# Editing a minibinder against a Thermus PfkB family carbohydrate kinase

The starting design is a 63-residue minibinder with one helix and three strands, modelled against a PfkB family carbohydrate kinase from Thermus. Its first strand pairs with a target strand, and its helix lies against a target helix. Every structure and outcome here comes from computational prediction, and none has been measured.

Target sequence, possibly one domain of the kinase: MVEKPAIALVGESLVDLVLEGESPLTFTGSLGGSVLNTATVLARLGYPVRFFSEVGEDWLSAWSEAEMARRGLNPKLRRHPGPMPLALVRLDPEGNARYSFHRPFQAPFLPEAGALRGGGGGGSVLRST

Starting design: SLEAETNAVTLELILEFLKIITNMPGEPIIRVDITQKPDSVDIEATLFYGDITITKKRTLPKN

Structure prediction before any mutation:
């Protein structure tokens, strides 16, 4: 039997707030991000996955980290001062999603070569240029 | 949906990278950057493996 390779995935994490109603203004929230969703699929397919991302320092960031763990992801998170990134999502009459992004910081960083064994802390990881 | 297409393309790119490194030692690092534009979604996936760097891009129209 051939073992599946371990995979380090680096990608953005945000909370999707999907508009439910406008009077009152209501949303359904869920942890989103295409890389996070793909990491979840790969983990369920039996790949050992390490998910590198960034979160803020608010309660929603803590909730997001817990949600990643619940999904079986092995999250390695750099914490950024400020709030968790958000995507406000509204569906138009044709069913197409329209997005408004609230990002206090840019795309997630990459681990440095050799940093895959790195321990602890919210220190820097690999930076590609 | 566009979200579902974005997820499928992202998975496809990651799997293409895994085929490149089949049976090679070590852990690949794959970064995916997704950029929302007015008329498209740009997906950029980069494989880092030792000294090798490979980037693949896909663009999904919103229309």
């Amino acid at each position: 039997m051939v073992e599946k390779p371990a995979i380090a995935l680096v990608g953005e994490s945000l909370v999707d707030l999907v508009l439910e109603g406008e009077s009152p203004l209501t949303f359904t929230g869920s942890l989103g991000g295409s890389v996070l969703n793909t990491a979840t699929v790969l983990a369920r397919l039996g790949y050992p996955v390490r998910f590198f991302s960034e979160v803020g320092e608010d309660w929603l960031s803590a909730w997001s980290e817990a949600e990643m763990a619940r999904r079986g992801l092995n999250p390695k998170l750099r914490r950024h001062p400020g709030p968790m990134p958000l995507a406000l999502v509204r569906l138009d009459p044709e069913g197409n999603a329209r997005y408004s992004f609230h990002r206090p910081f840019q795309a997630p960083f990459l681990p440095e070569a050799g940093a895959l064994r790195g321990g602890g802390g919210g220190g820097s990881v690999l930076r590609s240029t | 949906s566009l979200e579902a297409e974005t997820n499928a393309v992202t998975l496809e790119l990651i799997l293409e990278f895994l085929k490149i490194i089949t049976n090679m030692p070590g852990e690949p690092i794959i970064r995916v950057d997704i950029t929302q534009k007015p008329d498209s979604v740009d997906i950029e996936a980069t494989l880092f493996y030792g000294d090798i760097t490979i980037t693949k891009k896909r663009t999904l129209p919103k229309n």

Binder P28, I30 and V32 form backbone hydrogen bonds along target A8 and V10. Around this pairing, binder I29 rests on target A8 and L116, and binder R31 on target V10 and L110. Further along, binder I34 meets target S34 and binder Q36 meets target F101. Just before the strand, binder E27 forms a salt bridge with target R50.

On the binder helix, N7 hydrogen-bonds to target S34, while binder T10, L11, I14 and L18 cover a largely nonpolar surface made of target I7, L9, T38, L42 and Y47. Binder E3 sits near the like charge of target D16. Edits always refer to the binder, and each variant is built on the running best.

## Variant 1: R31L/Q36F

R31L/Q36F, both in the first strand, leaves computed binding about level with the start. The binder shifts, and position 31 trades target V10 and L110 for target V125. The new ring at 36 keeps target F101 and adds target Y99, while binder I29 loses target A8. Gains and losses may cancel, and neither edit is kept.

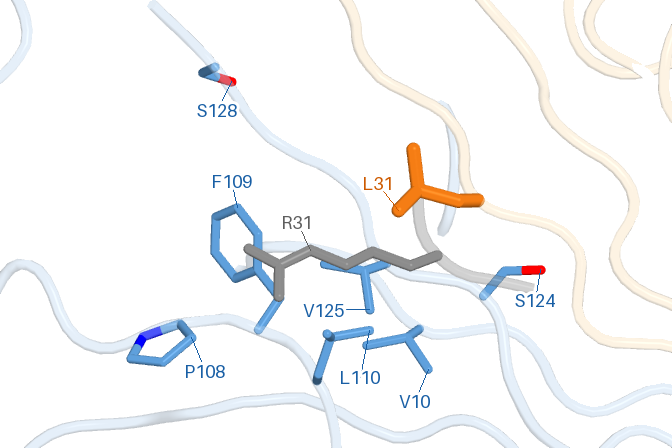
R31L near target V10, L110 and V125, with the old side chain gray, the new one orange and target residues blue. Here and below, any dashes link polar atoms that lie close in one sampled model; the discussion ignores those that don't recur across predictions.

## Variant 2: N7Y/T10G/F48Y

N7Y/T10G/F48Y is inferior by the score and is dropped. The binder cannot be placed reliably, so its new contacts are unknown. Previously, binder N7 hydrogen-bonded to target S34 and binder T10 lay against target T38. Glycine removes a side chain and tends to destabilize helices, while tyrosine adds bulk at 7; either could contribute.

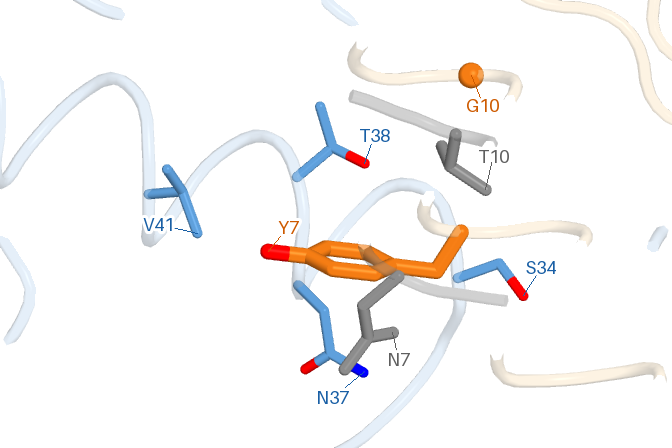
N7Y and T10G beside target S34, N37, T38 and V41.

## Variant 3: P25K/R31K/F48Y

Computed binding goes up with P25K/R31K/F48Y, which becomes the running best. Lysine at 31 retains the positive charge and the contact with target V10, but gives up target L110. On the second strand, Y48 grazes target L110 and T129, where phenylalanine had no lasting contact. Loop position 25 stays off the interface. The binder also moves, and no single edit can be credited.

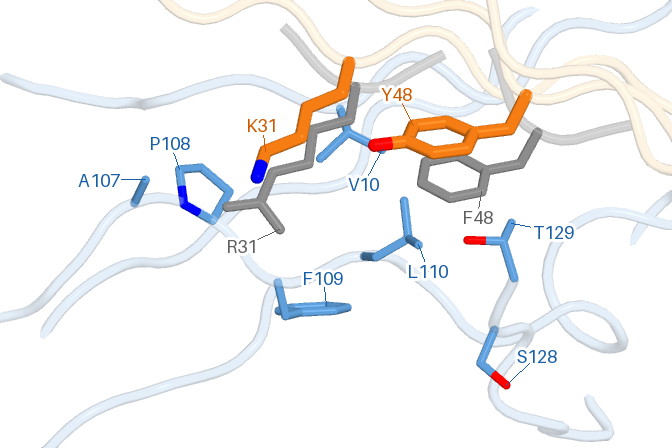
R31K and F48Y with target V10, L110 and T129.

## Variant 4: Y48M/N63L

With Y48M/N63L, computed binding goes down, and both edits are discarded. The binder shifts and loses the light contacts of its Y48 with target L110 and T129, and of its terminal N63 with target N96. These peripheral contacts may help, though they seem too faint to explain the result fully.

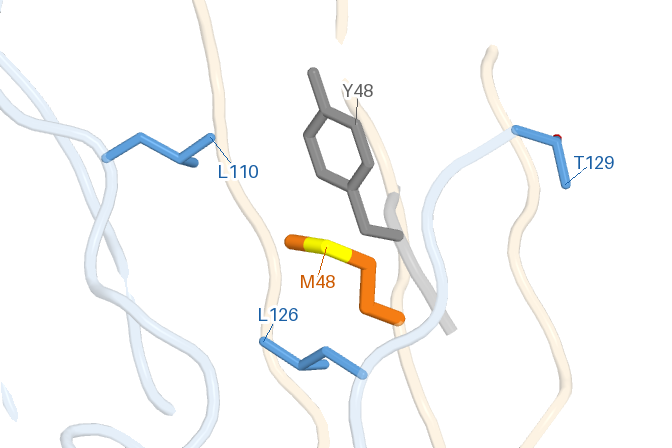
Y48M near target L110, L126 and T129.

## Variant 5: I14V/I54V

I14V/I54V is superior by the score and is carried forward. Valine at helix position 14, one carbon smaller, keeps target L9 and T38 but no longer reaches target L42. Binder N7 gains target N37, and binder T10 moves from target T38 to target S34. The smaller side chain may let the helix settle differently, although an indirect effect of position 54, off the interface in the third strand, is possible.

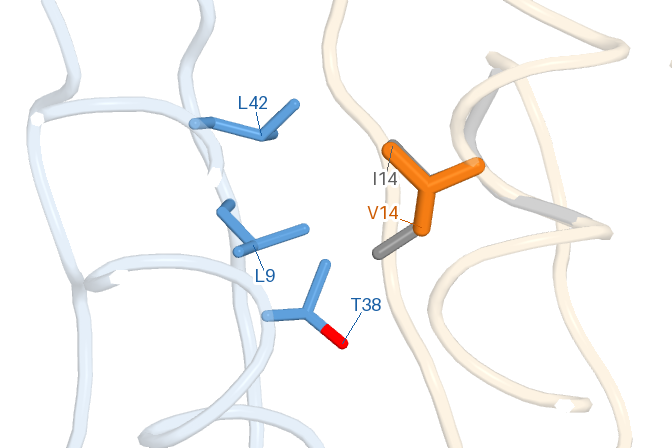
I14V against target L9, T38 and L42.

## Variant 6: N7D/T46I

Computed binding goes up with N7D/T46I, giving a new running best. Binder N7 was only resting against target S34 and N37, whereas aspartate hydrogen-bonds to both. Its short carboxylate plausibly suits these hydroxyl and amide donors. Binder E3 also gains packing against target Y99 as the binder shifts. Position 46, in the second strand, has no stable contact, but its contribution is not isolated.

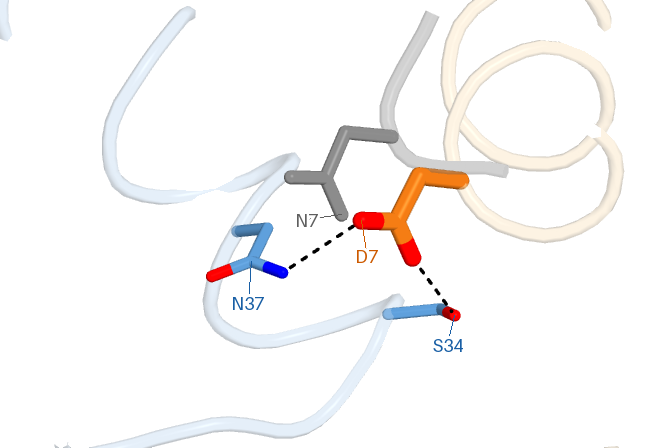
N7D with target S34 and N37.

## Variant 7: E3L/V54A

E3L/V54A is roughly equal by the score, so the running best stands. Leucine in the N-terminal loop removes the negative charge near target D16, but loses a hydrogen bond to target Y99 and only brushes that residue. Position 54 remains out of contact. Packing is gained elsewhere, on target S34, N37 and T38, and these effects may offset one another.

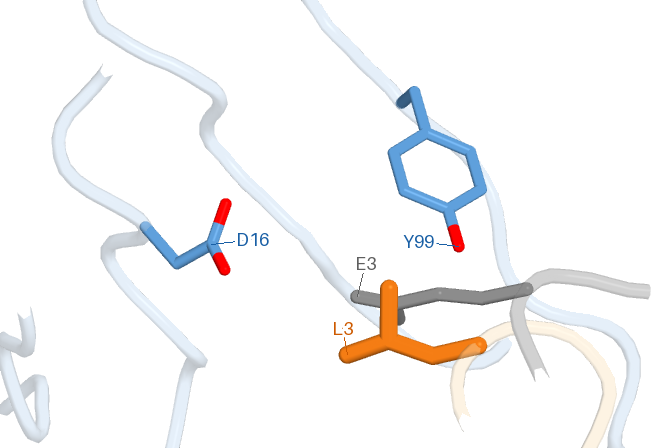
E3L near target D16 and Y99.

## Variant 8: D7E/Y48H

D7E/Y48H proves inferior by the score and is set aside. Glutamate keeps the hydrogen bond to target N37 but loses the one to target S34, suggesting that length matters as well as charge. Binder Y48, which by now lies against target R117, becomes a histidine with no lasting partner. Binder Q36 also leaves target F101, so several losses may share the cost.

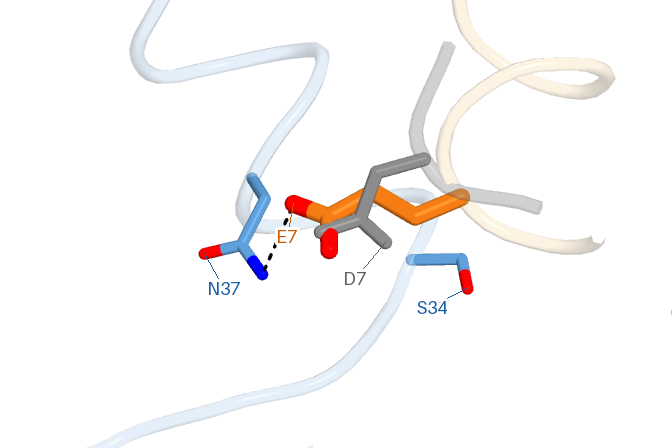
D7E beside target S34 and N37.

## Variant 9: T22K/I34P/L60I

Computed binding goes down sharply with T22K/I34P/L60I, and the variant is rejected. Positions 22 and 60 make no stable target contact before or after. Binder I34 grazed target S34 and V35, and proline grazes only the former. Proline lacks a backbone NH and fits strands poorly, so it may distort the binder. That would fit two losses elsewhere: binder D7's hydrogen bond to target S34 and binder E3's packing against target Y99.

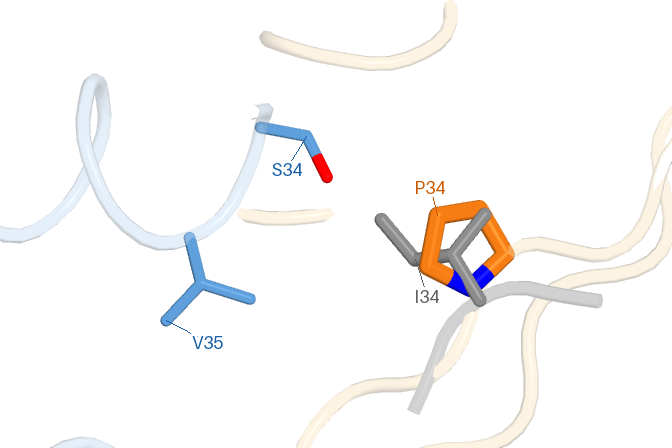
I34P next to target S34 and V35.

## Variant 10: D7Y/Y48E

By the score, D7Y/Y48E is inferior, and it is not kept. Tyrosine lies against target S34 and N37 and makes a backbone hydrogen bond with the serine, but the bond to the asparagine is gone. Glutamate at 48 fails to hold target R117 despite their opposite charges. Binder V14 loses target L9, perhaps because the large ring at 7 displaces the helix.

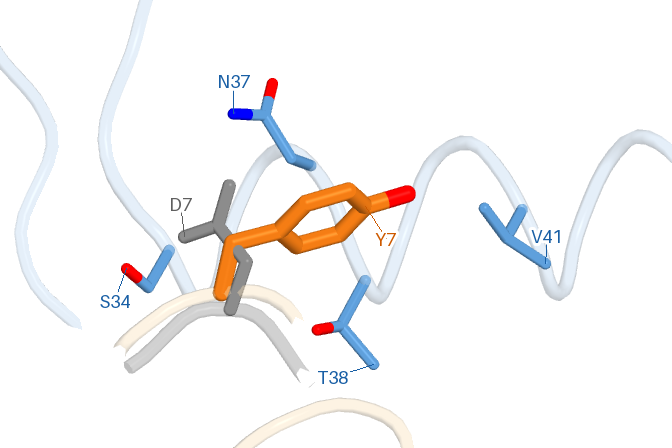
D7Y with target S34, N37, T38 and V41.

## Variant 11: E3Q/D7E/V32I

E3Q/D7E/V32I sends computed binding down, leaving the running best unchanged. Isoleucine at 32 preserves the backbone pairing with target V10 and the contact with target V35. Glutamine at 3 removes the charge near target D16 but loses the hydrogen bond to target Y99. Glutamate at 7 again misses the bond to target S34, a loss shared with variant 8 and a plausible cause in both.

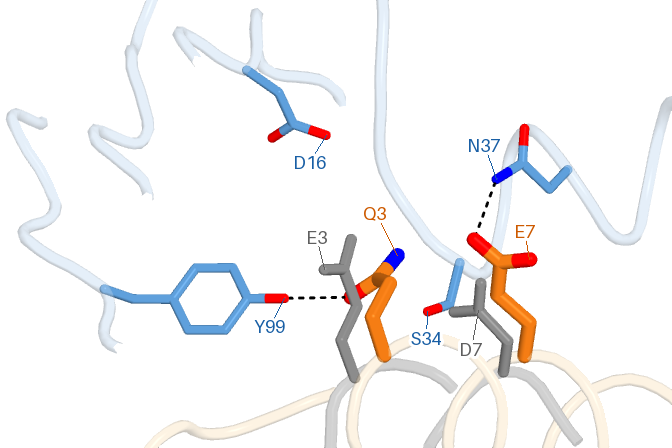
D7E and E3Q near target D16, S34, N37 and Y99.

## Variant 12: I29E/I34M

I29E/I34M is far inferior by the score and is abandoned. No trustworthy arrangement of the complex emerges. Binder I29 had nestled against target A8 and L116, a nonpolar site where burying a carboxylate should be costly. That seems a likelier cause than methionine at the lightly engaged position 34, but the edits are not separated.

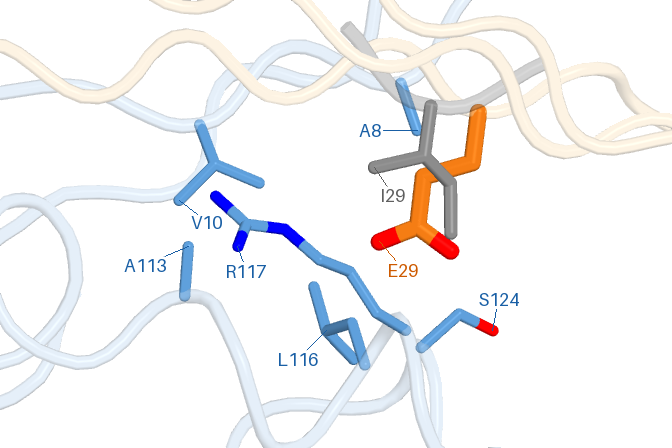
I29E among target A8, V10, L116 and R117.

## Variant 13: E3D/I21V/K57T

E3D/I21V/K57T comes out superior by the score and becomes the running best. Aspartate at 3 makes a backbone hydrogen bond with target Y99, and the close approach to the charge of target D16 disappears. In the shifted complex, binder L2 gains target V18 and V89, and binder D7 adds packing against target N37. The shorter acid may ease repulsion and help seat the N-terminus. Positions 21 and 57 stay off the interface but could act through the fold.

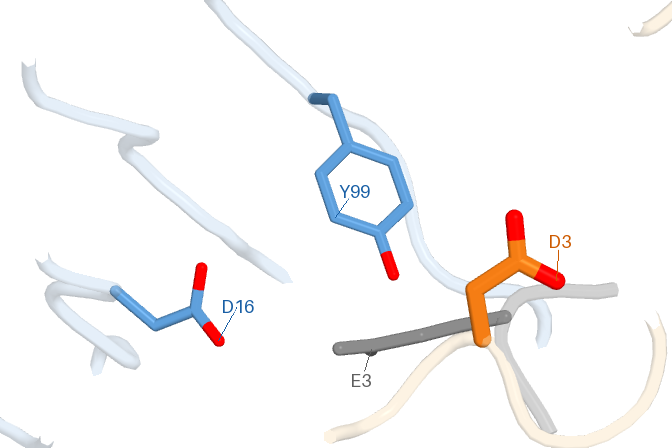
E3D with target D16 and Y99.

## Variant 14: Q36F/Y48I

Computed binding holds steady with Q36F/Y48I, and neither edit is adopted. As in variant 1, phenylalanine at 36 reaches target Y99 as well as target F101, with no net benefit. Binder Y48 has no stable contact in the current running best, nor does isoleucine, which may explain why replacement is tolerated here.

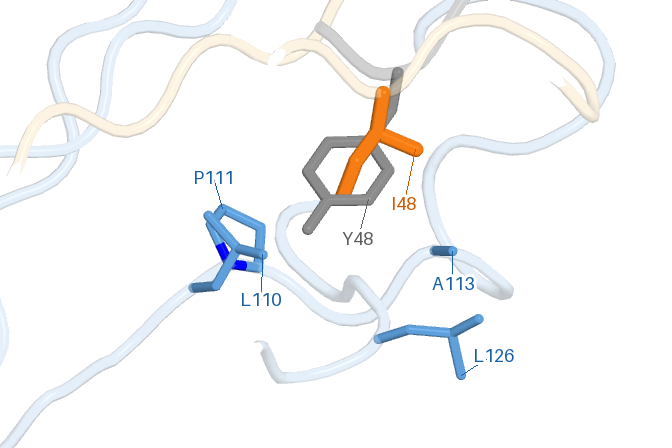
Y48I near target L110, P111, A113 and L126.

## Variant 15: T10K/I29F/G50Q

With T10K/I29F/G50Q, computed binding goes down steeply, and the variant is dropped. The binder's placement is too uncertain to read contacts from. Binder T10 had fitted against target S34 and V35, and binder I29 against target A8 and L116, so larger side chains may crowd either site. Replacing loop G50, which was off the interface, could also strain a turn.

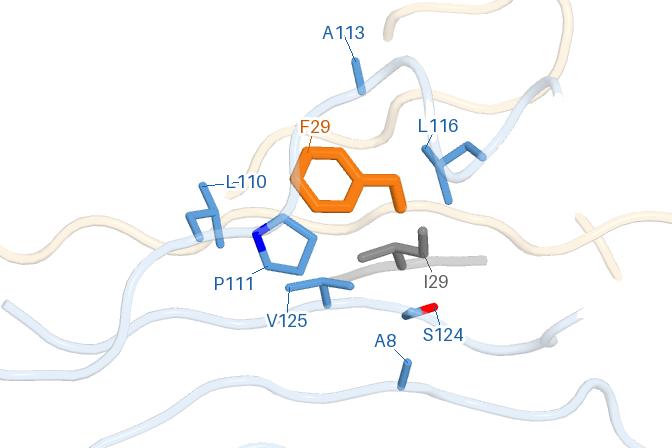
I29F among target A8, L110, L116 and V125.

## Variant 16: L11I/E27D/I30L

L11I/E27D/I30L is far inferior by the score and is discarded. These conservative edits leave no reliably placed complex. Binder L11 had covered target T38 and V41, binder E27 had bridged to target R50, and binder I30 had paired with target A8 and V10 while touching target L9. A shorter acid may fall short of the arginine, and the other edits run against leucine's preference for helices and isoleucine's for strands. Which matters most is unresolved.

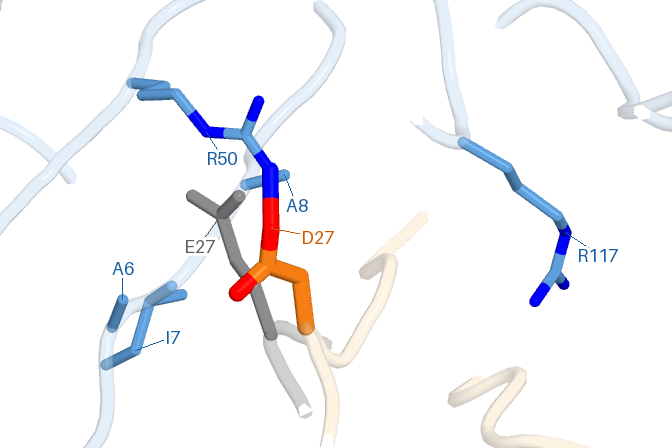
E27D with target A6, I7, A8 and R50.

## Variant 17: K19E/T22K

Computed binding goes up with K19E/T22K, and both edits join the running best. Neither helix position 19 nor loop position 22 has a lasting target contact before or after, so the contacts do not explain the gain. Opposite charges three residues apart might stabilize the end of the helix. T22K also appeared in variant 9, making it an unlikely cause of that drop.

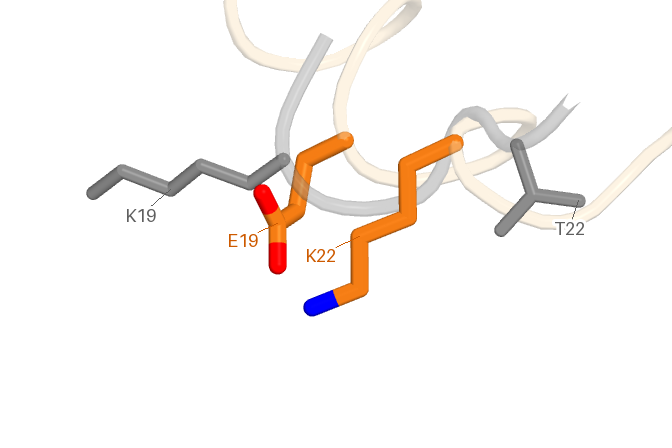
K19E and T22K, with no target residue close enough to draw.

## Variant 18: E27H/T53H/T57S

E27H/T53H/T57S is inferior by the score, so the running best stays. Histidine at 27 retains target A6 but loses target I7 and A8, along with the salt bridge to target R50, and the binder shifts. Positions 53 and 57, in the third strand, remain off the interface. Together with variant 16, this suggests that position 27 benefits from both glutamate's charge and its reach.

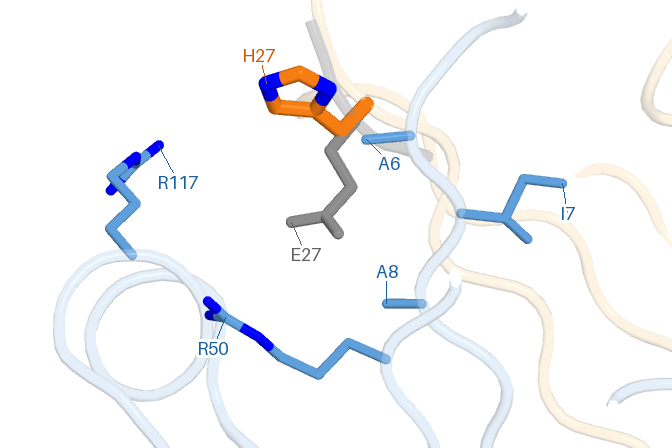
E27H beside target A6, I7, A8 and R50.

## Variant 19: L2Y/T53I/N63L

L2Y/T53I/N63L leaves computed binding essentially unchanged and is not carried forward. Tyrosine at 2 keeps target V18 and V89 and adds target L91. At the other terminus, leucine at 63 loses a backbone hydrogen bond with target R98 and only skims target N96 and R98. Position 53 stays out of contact. The changes at the two ends may balance.

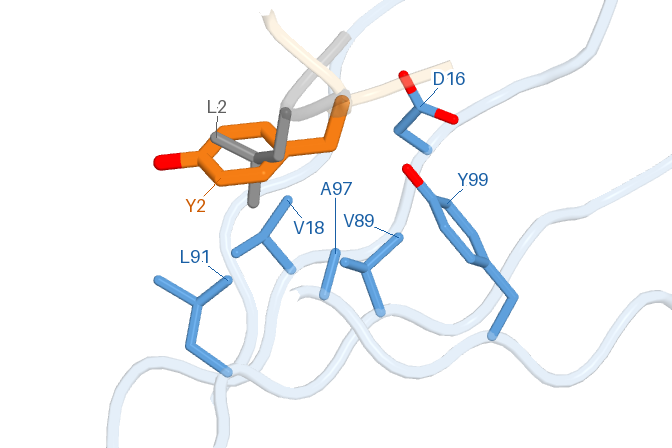
L2Y near target V18, V89 and L91.

## The final design

The overall best is variant 17, far superior to the start by the score. It carries E3D/N7D/I14V/K19E/I21V/T22K/P25K/R31K/T46I/F48Y/I54V/K57T, and its interface is predicted with confidence.

Final sequence: SLDAETDAVTLELVLEFLEIVKNMKGEPIIKVDITQKPDSVDIEAILYYGDITVTKTRTLPKN

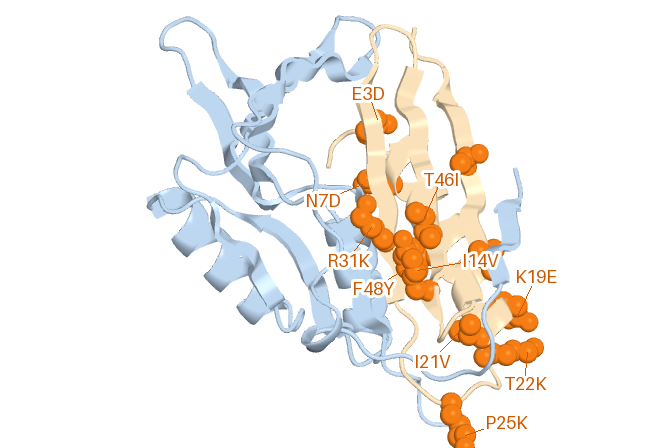
The whole final complex, with the target pale blue, the binder pale orange and side chains that differ from the start as orange spheres.

## What this target wants from a binder

The predictions favor a paired strand backed by a closely fitted helix. Because edits come in groups, preferences at single positions are inferences. Binder P28, I30 and V32 supply backbone hydrogen bonds to target A8 and V10. Beside them, binder position 29 appears to need a medium-sized aliphatic side chain for target A8 and L116, and position 27 a glutamate for target R50.

On the binder helix, aspartate is favored at 7, where it hydrogen-bonds to both target S34 and N37. Compact threonine and valine at 10 and 14, with leucines at 11 and 18, cover the adjoining surface. At the N-terminus, a hydrophobic residue at 2 suits target V18 and V89, and aspartate at 3 engages target Y99 without crowding target D16. Extra aromatic contact at binder positions 2 or 36 brings no evident predicted gain, and binder Y48, finally against target L110, changes partners too often to count as an anchor.

The predictions argue against charge or an aromatic ring at binder position 29, proline in the pairing strand, longer side chains at 7, glycine or lysine at 10, and a shorter or neutral residue at 27. Even exchanging leucine and isoleucine at 11 and 30 calls for caution.